Engineer: The target is the small subunit of bacterial acetolactate synthase, or possibly one domain of it. Its site spans a strand edge, a neighbouring helix and nearby loops.

Target: MKRIYSVLVENRSGVLCKVAGLFSRRCFNIDSLAVGETDDREVSRMTIVSSGDERTIEQIEKQLNKKLDVIKVKTFDEISSISRELLLMKVKYNKSNRRDIMENCEIMNAQIVDMSKHTMLIQMCDTPERIQLLISMFKSVSIVEVARTGTLALPKCSETD

Starting minibinder, 69 residues: SRELERMAEDLRQEMKAKGLDVVVVIVNGDVYATLGRSPEAGKFSDAALNQAIVEFAAGIDEIIRRVHQ

A model of the two together, with the target as the first chain:
Amino acid sequence: MKRIYSVLVENRSGVLCKVAGLFSRRCFNIDSLAVGETDDREVSRMTIVSSGDERTIEQIEKQLNKKLDVIKVKTFDEISSISRELLLMKVKYNKSNRRDIMENCEIMNAQIVDMSKHTMLIQMCDTPERIQLLISMFKSVSIVEVARTGTLALPKCSETD
Amino acid sequence: SRELERMAEDLRQEMKAKGLDVVVVIVNGDVYATLGRSPEAGKFSDAALNQAIVEFAAGIDEIIRRVHQ
């Protein structure tokens, strides 16, 4: 079961390592991690996507809440949250598949942001699931390189009311 | 600064060699960083990937320290 942890932490050196270490020492698989300052420069948000059962999730939440540098912990699933990931993907194309690639990008709301005679660079900002779908649609295309940011997520407005 | 940009790029390349795709953005003294598993992550054990994530967190902590100086 995939779970999203939103962890508000004090924005100072050493805090991120303490939080990541908690997951590592418990043999907990981190699928992605994102960190950045909030609208309060003294506070950062860590978004951690990990897989585990309900007992493991509760244990991690409890341990996070005990750390002095952790201000707030929330957990949520994909249904109760809005999530986004940025993808940059460079592919080789030829005359026989150029049109199909462009049509697939239009269908998926992906953008071609750079192009040469032989390659194009595709951008997509969407849910992790749609990012994976785009990549799978391009299985038969020569992928030169991929860069993904991992997942950012916040609970839906209805979940915080 | 050029030092912070070099630190970020060095971290990105180190993490890529360990199966992780990383983005680091430094804007007006704000640090934003993300990490995900690369296509090459399947070549590494979960323990190795988790250790690399701890190393990533330590690298970002150092960038934050330098930005706040």

Analyst: All structures and binding outcomes here are computed, not measured. Each mutation goes into the template, meaning the best design so far.

Engineer: Briefly, how does D61T change binding?

Analyst: It erodes predicted binding. D61, on the binder's second helix, hydrogen-bonds to the backbone of target G14, L16 and C17, where a loop enters a helix. Aspartate probably caps the exposed amides there. Threonine yields no reliable pose.

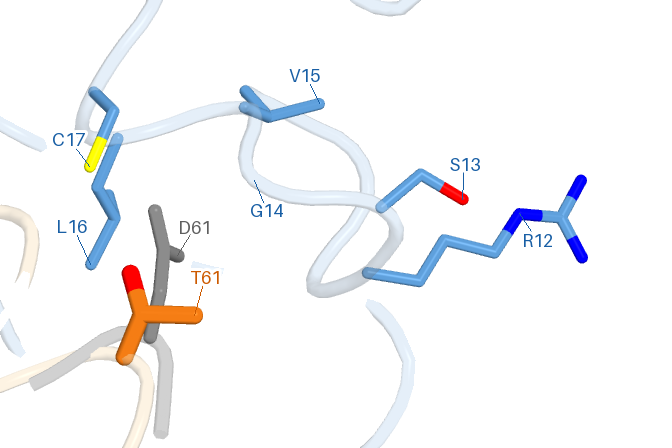
D61T beside target R12 through C17, with the old side chain gray, the new one orange and target residues blue. Throughout, dashed lines are the polar contacts of just the one model drawn; a bond that most other predictions lack is treated as absent in the text.

Engineer: Does D61N outperform the template?

Analyst: No, it is predicted to underperform, again without a dependable pose. Asparagine keeps aspartate's size but drops its charge, suggesting that the partly positive start of the target helix prefers a carboxylate.

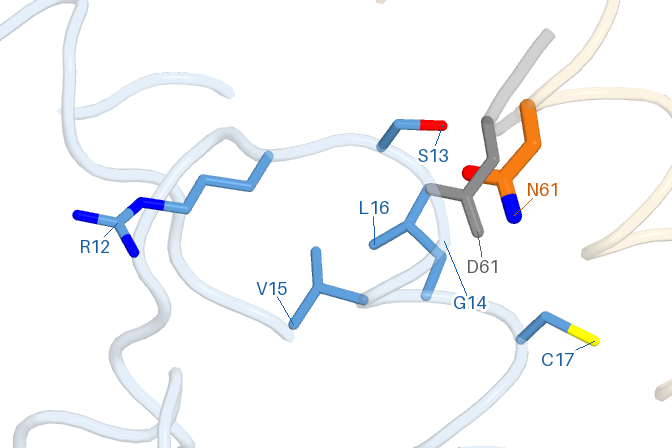
D61N beside target R12 through C17.

Engineer: How would binding shift with D21E?

Analyst: It is not expected to shift. On the binder's first strand, D21 only grazes target V146 and R148. The longer glutamate also brushes target A147, but stays peripheral.

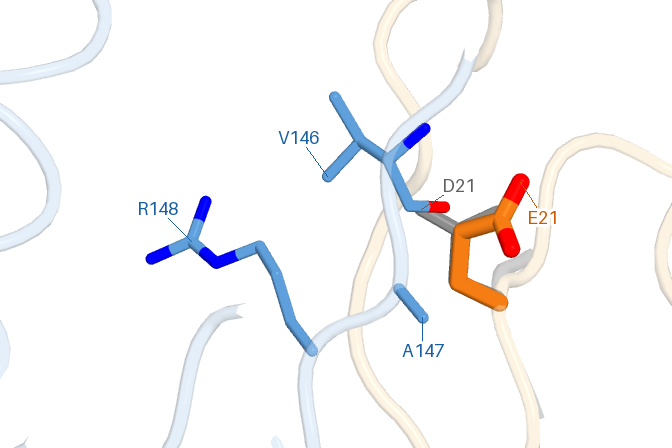
D21E near target V146, A147 and R148.

Engineer: What does G36R do to the strength of the complex?

Analyst: It greatly strengthens the modelled complex, and this design becomes the template. On the binder's second strand, glycine hardly reaches target D31 and S32. Arginine forms a salt bridge with target E85, hydrogen-bonds to the target's T149 backbone and lies against its R148. Binder R37 also gains a hydrogen bond to target N29. These additions apparently outweigh having two positive charges close together.

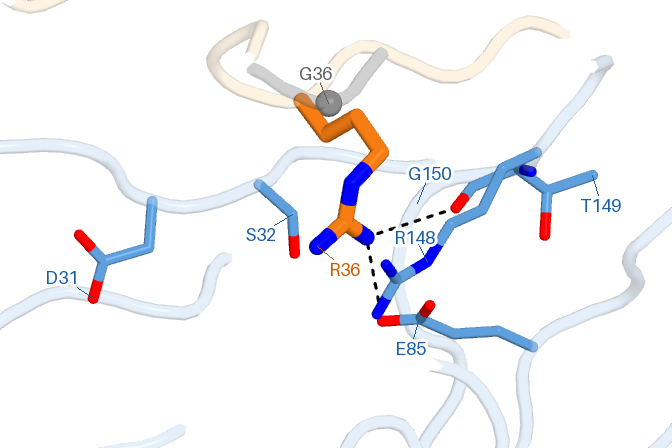
G36R among target D31, S32, E85, R148 and T149.

Engineer: How does adding A33L change binding?

Analyst: It erodes binding in the prediction. This second-strand position keeps its backbone hydrogen bond to target V35, and leucine adds packing against target L33 and V35. However, binder D61 loses its contacts with target S13, so the extra bulk may nudge the binder's helix out of place.

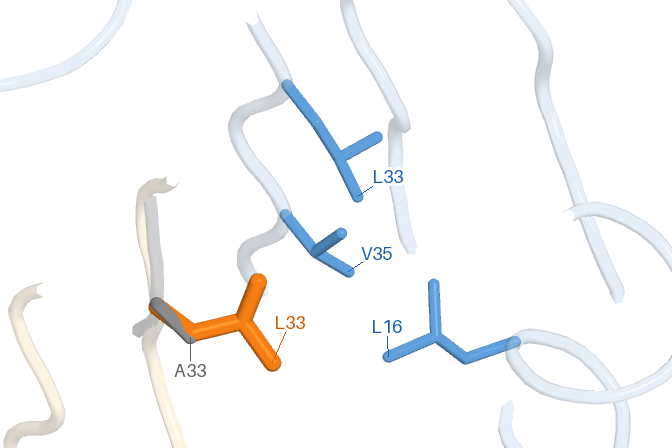
A33L near target L16, L33 and V35.

Engineer: Is it fair to say D30R outperforms the template?

Analyst: Yes, it is predicted to, and it joins G36R in the template. On the binder's second strand, D30 pairs with target R41 but sits near the like-charged target E37. Arginine reverses that arrangement, forming a salt bridge with E37 while resting against R41. Either residue has one attractive and one repulsive neighbour, but pairing with E37 seems the better trade.

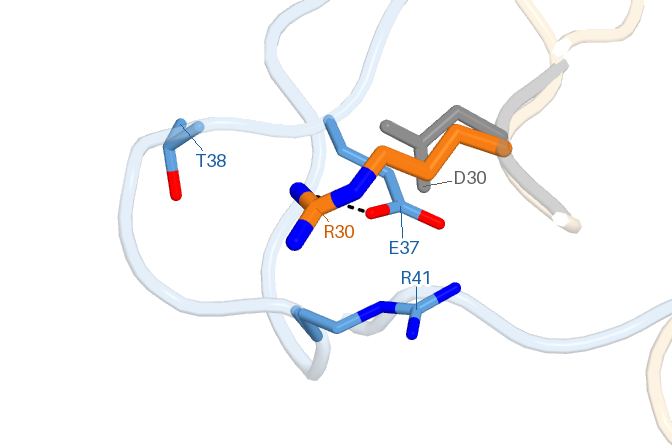
D30R near target E37, T38 and R41.

Engineer: How would binding shift if the binder took on D61Y?

Analyst: It is expected to weaken sharply. Tyrosine lies against target R12 and S13 and bonds to the S13 backbone, but the hydrogen bonds to target G14, L16 and C17 vanish. Binder R30 also loses its salt bridge. A large neutral ring appears unable to cap the helix.

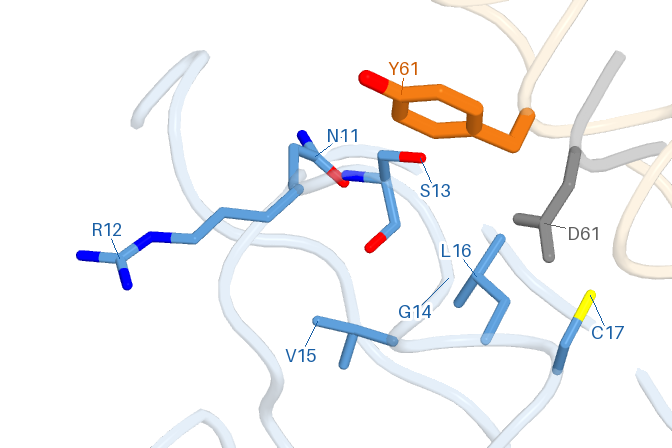
D61Y beside target N11 through C17.

Engineer: What does R37W do to the complex?

Analyst: It weakens the modelled complex. R37, on the binder's second strand, contacts target N29 and bonds to the backbone of target I30 and D31. Tryptophan keeps the I30 bond but loses the D31 backbone pairing, and binder D46 lets go of N29. A flexible, positive side chain probably suits this polar, acidic corner better than a rigid ring.

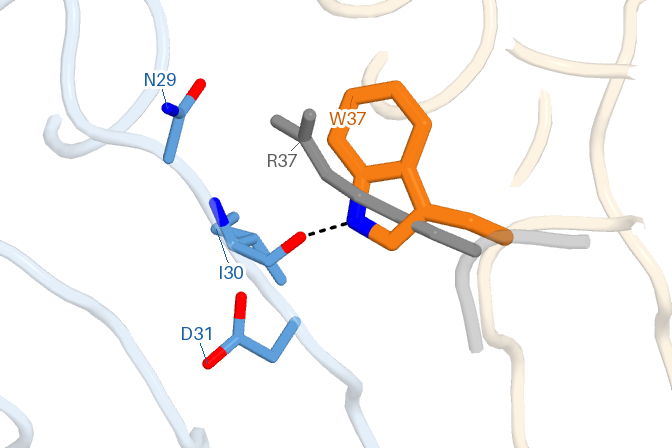
R37W near target N29, I30 and D31.

Engineer: What is the effect of D61E?

Analyst: It erodes predicted binding. Glutamate keeps the charge and bonds to the backbone of target G14, V15 and L16, but gives up aspartate's bonds to target S13 and C17. Charge alone seems insufficient, with the extra methylene likely misplacing the carboxylate.

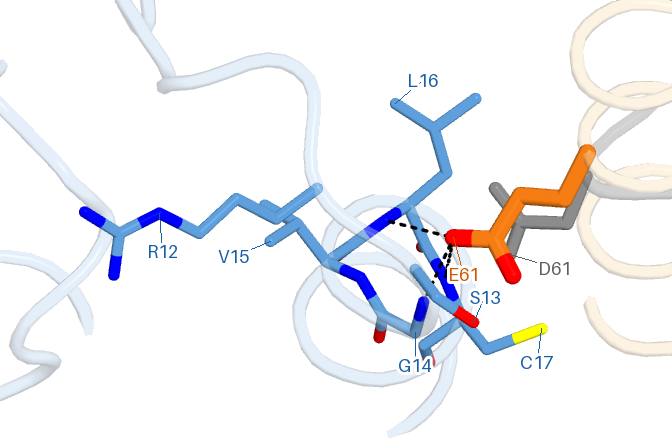
D61E beside target R12 through C17.

Engineer: Does L35R outperform the template?

Analyst: No, it falls far behind in the prediction. Binder L35 hydrogen-bonds through its backbone to target S32 and L33, in the middle of the strand pairing. Arginine gives no trustworthy pose to inspect, but a long, charged side chain may be hard to accommodate there.

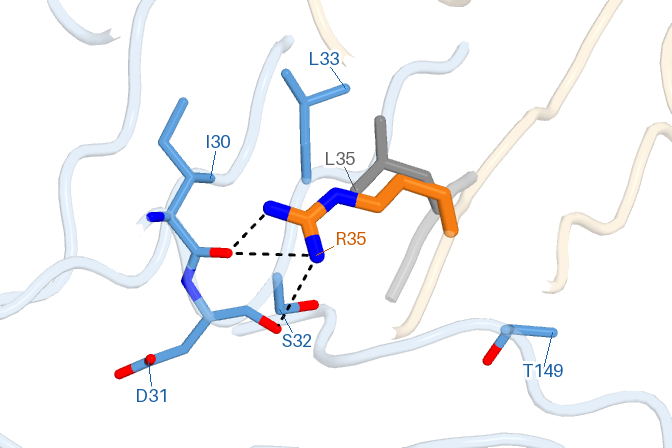
L35R near target I30 through L33 and T149.

Engineer: How would binding shift with R36M?

Analyst: It is expected to weaken. Methionine still rests against target R148, removes the charge repulsion and touches target G150, but the salt bridge to target E85 is gone. That suggests arginine's charge contributes something beyond its reach.

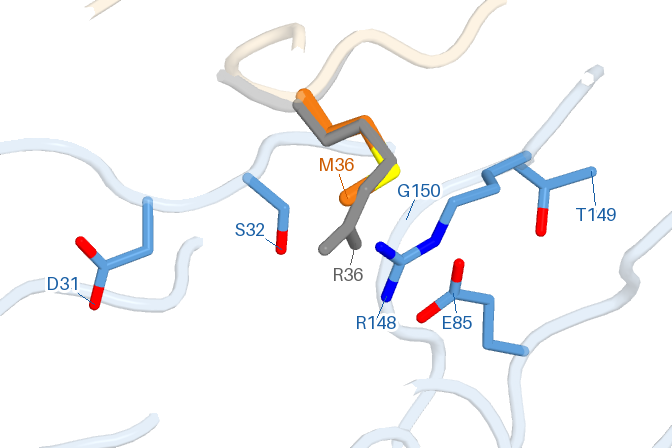
R36M among target E85, R148, T149 and G150.

Engineer: What does H68Y do to the strength of the complex?

Analyst: Nothing notable is predicted. At the end of the binder's second helix, H68 leans on target N11. Tyrosine keeps that contact and adds a hydrogen bond to target E37. Binder R30 and V54 lose some packing, which may offset the gain. The template keeps histidine.

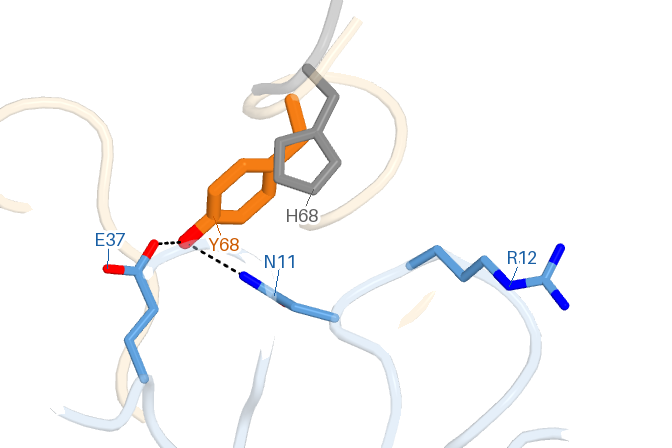
H68Y near target N11, R12 and E37.

Engineer: How does Y32H change binding?

Analyst: It leaves predicted binding about as it is. On the binder's second strand, Y32 covers target G36, while the smaller histidine only skims target V35 and G36. The tyrosine's packing seems to contribute little.

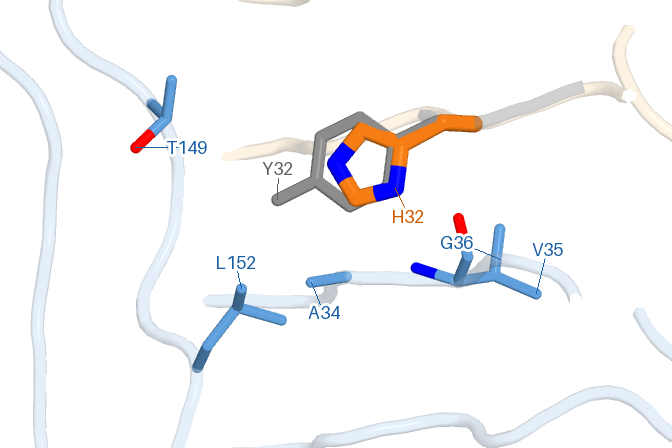
Y32H near target A34, V35 and G36.

Engineer: Does the D46S design outperform the template?

Analyst: No, its computed performance is on par. D46, on the binder's second helix, both touches and hydrogen-bonds to target N29. Serine loses the packing but keeps the bond, so a small neutral polar group appears sufficient.

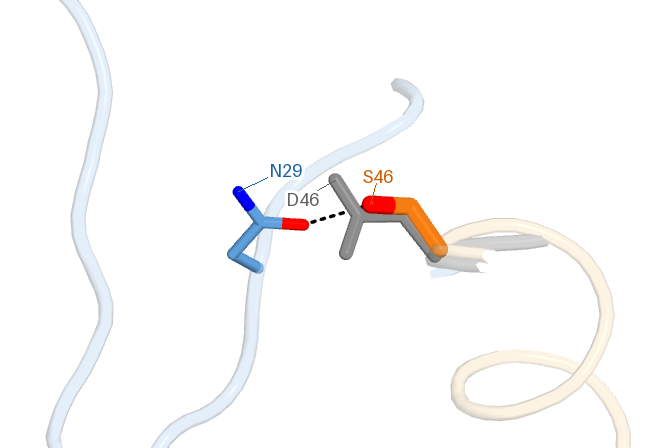
D46S beside target N29.

Engineer: How would binding respond to D61F?

Analyst: It is expected to weaken greatly. Phenylalanine rests against target R12 and S13 with none of aspartate's hydrogen bonds, and binder R30 loses its salt bridge to target E37. As with tyrosine, aromatic packing seems a poor substitute for the helix cap.

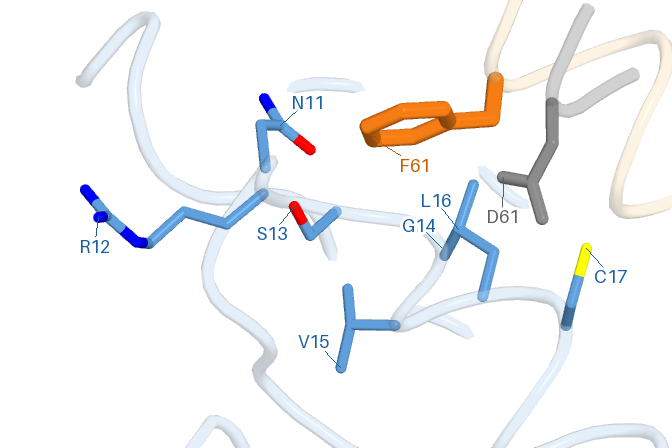
D61F beside target N11 through C17.

Engineer: What does H68L do to the complex?

Analyst: Nothing notable in the model. Leucine trades histidine's packing against target N11 for glancing contact with target N11 and R12. Binder N50, V54 and I64 also shed contacts without evident cost. Together with H68Y, this suggests a tolerant position.

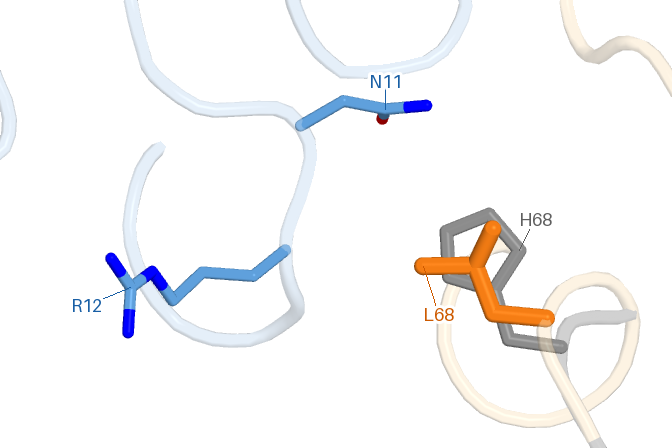
H68L near target N11 and R12.

Engineer: How does I26L affect binding?

Analyst: Predicted binding stays about the same. Neither isoleucine nor leucine at this position on the binder's first strand makes lasting contact with the target, which fits a neutral swap between similar hydrophobic residues.

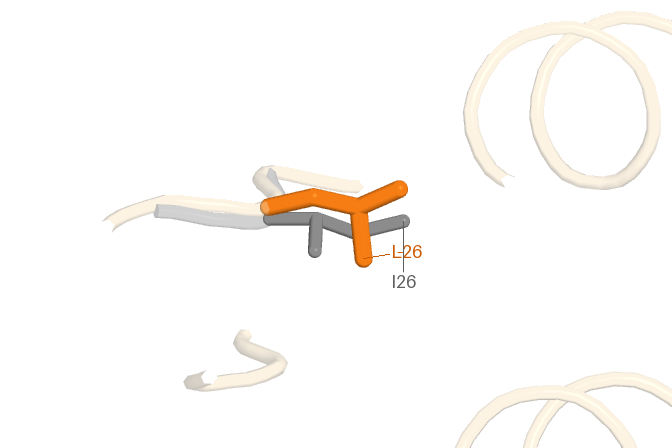
I26L, with no target residue close enough to be drawn.

Engineer: Which design ranks best overall?

Analyst: G36R+D30R, which has a confidently modelled interface and is predicted to bind far better than the start.

Its sequence: SRELERMAEDLRQEMKAKGLDVVVVIVNGRVYATLRRSPEAGKFSDAALNQAIVEFAAGIDEIIRRVHQ

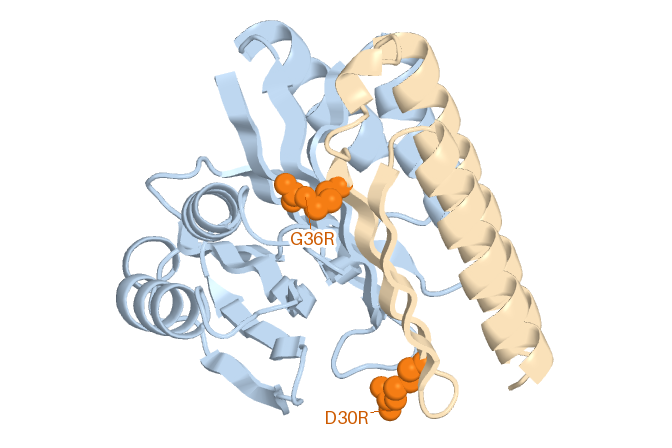
The whole final complex, with the target pale blue, the binder pale orange and the G36R+D30R side chains as orange spheres.

Engineer: What does this target want from a binder?

Analyst: The predictions favor a binder strand whose A33, L35 and R37 pair backbone to backbone with target V35, L33 and D31. Along that strand, they favor arginine at 36 to reach target E85, arginine at 30 for target E37, and arginine at 37 beside target N29 and D31, with a small residue at 33 and leucine at 35.

On the binder's helix, I53, V54, A57 and I60 supply hydrophobic contact with target I30, A20, C17 and L16, though no mutation tests them. Binder position 61 favors aspartate over every alternative tried, apparently because both its charge and its length suit the start of the target helix.

Binder positions 21, 26, 32, 46 and 68 tolerate the substitutions tried. The predictions argue against leucine at 33, glycine or methionine at 36 and tryptophan at 37, and strongly against arginine at 35 or an aromatic ring at 61.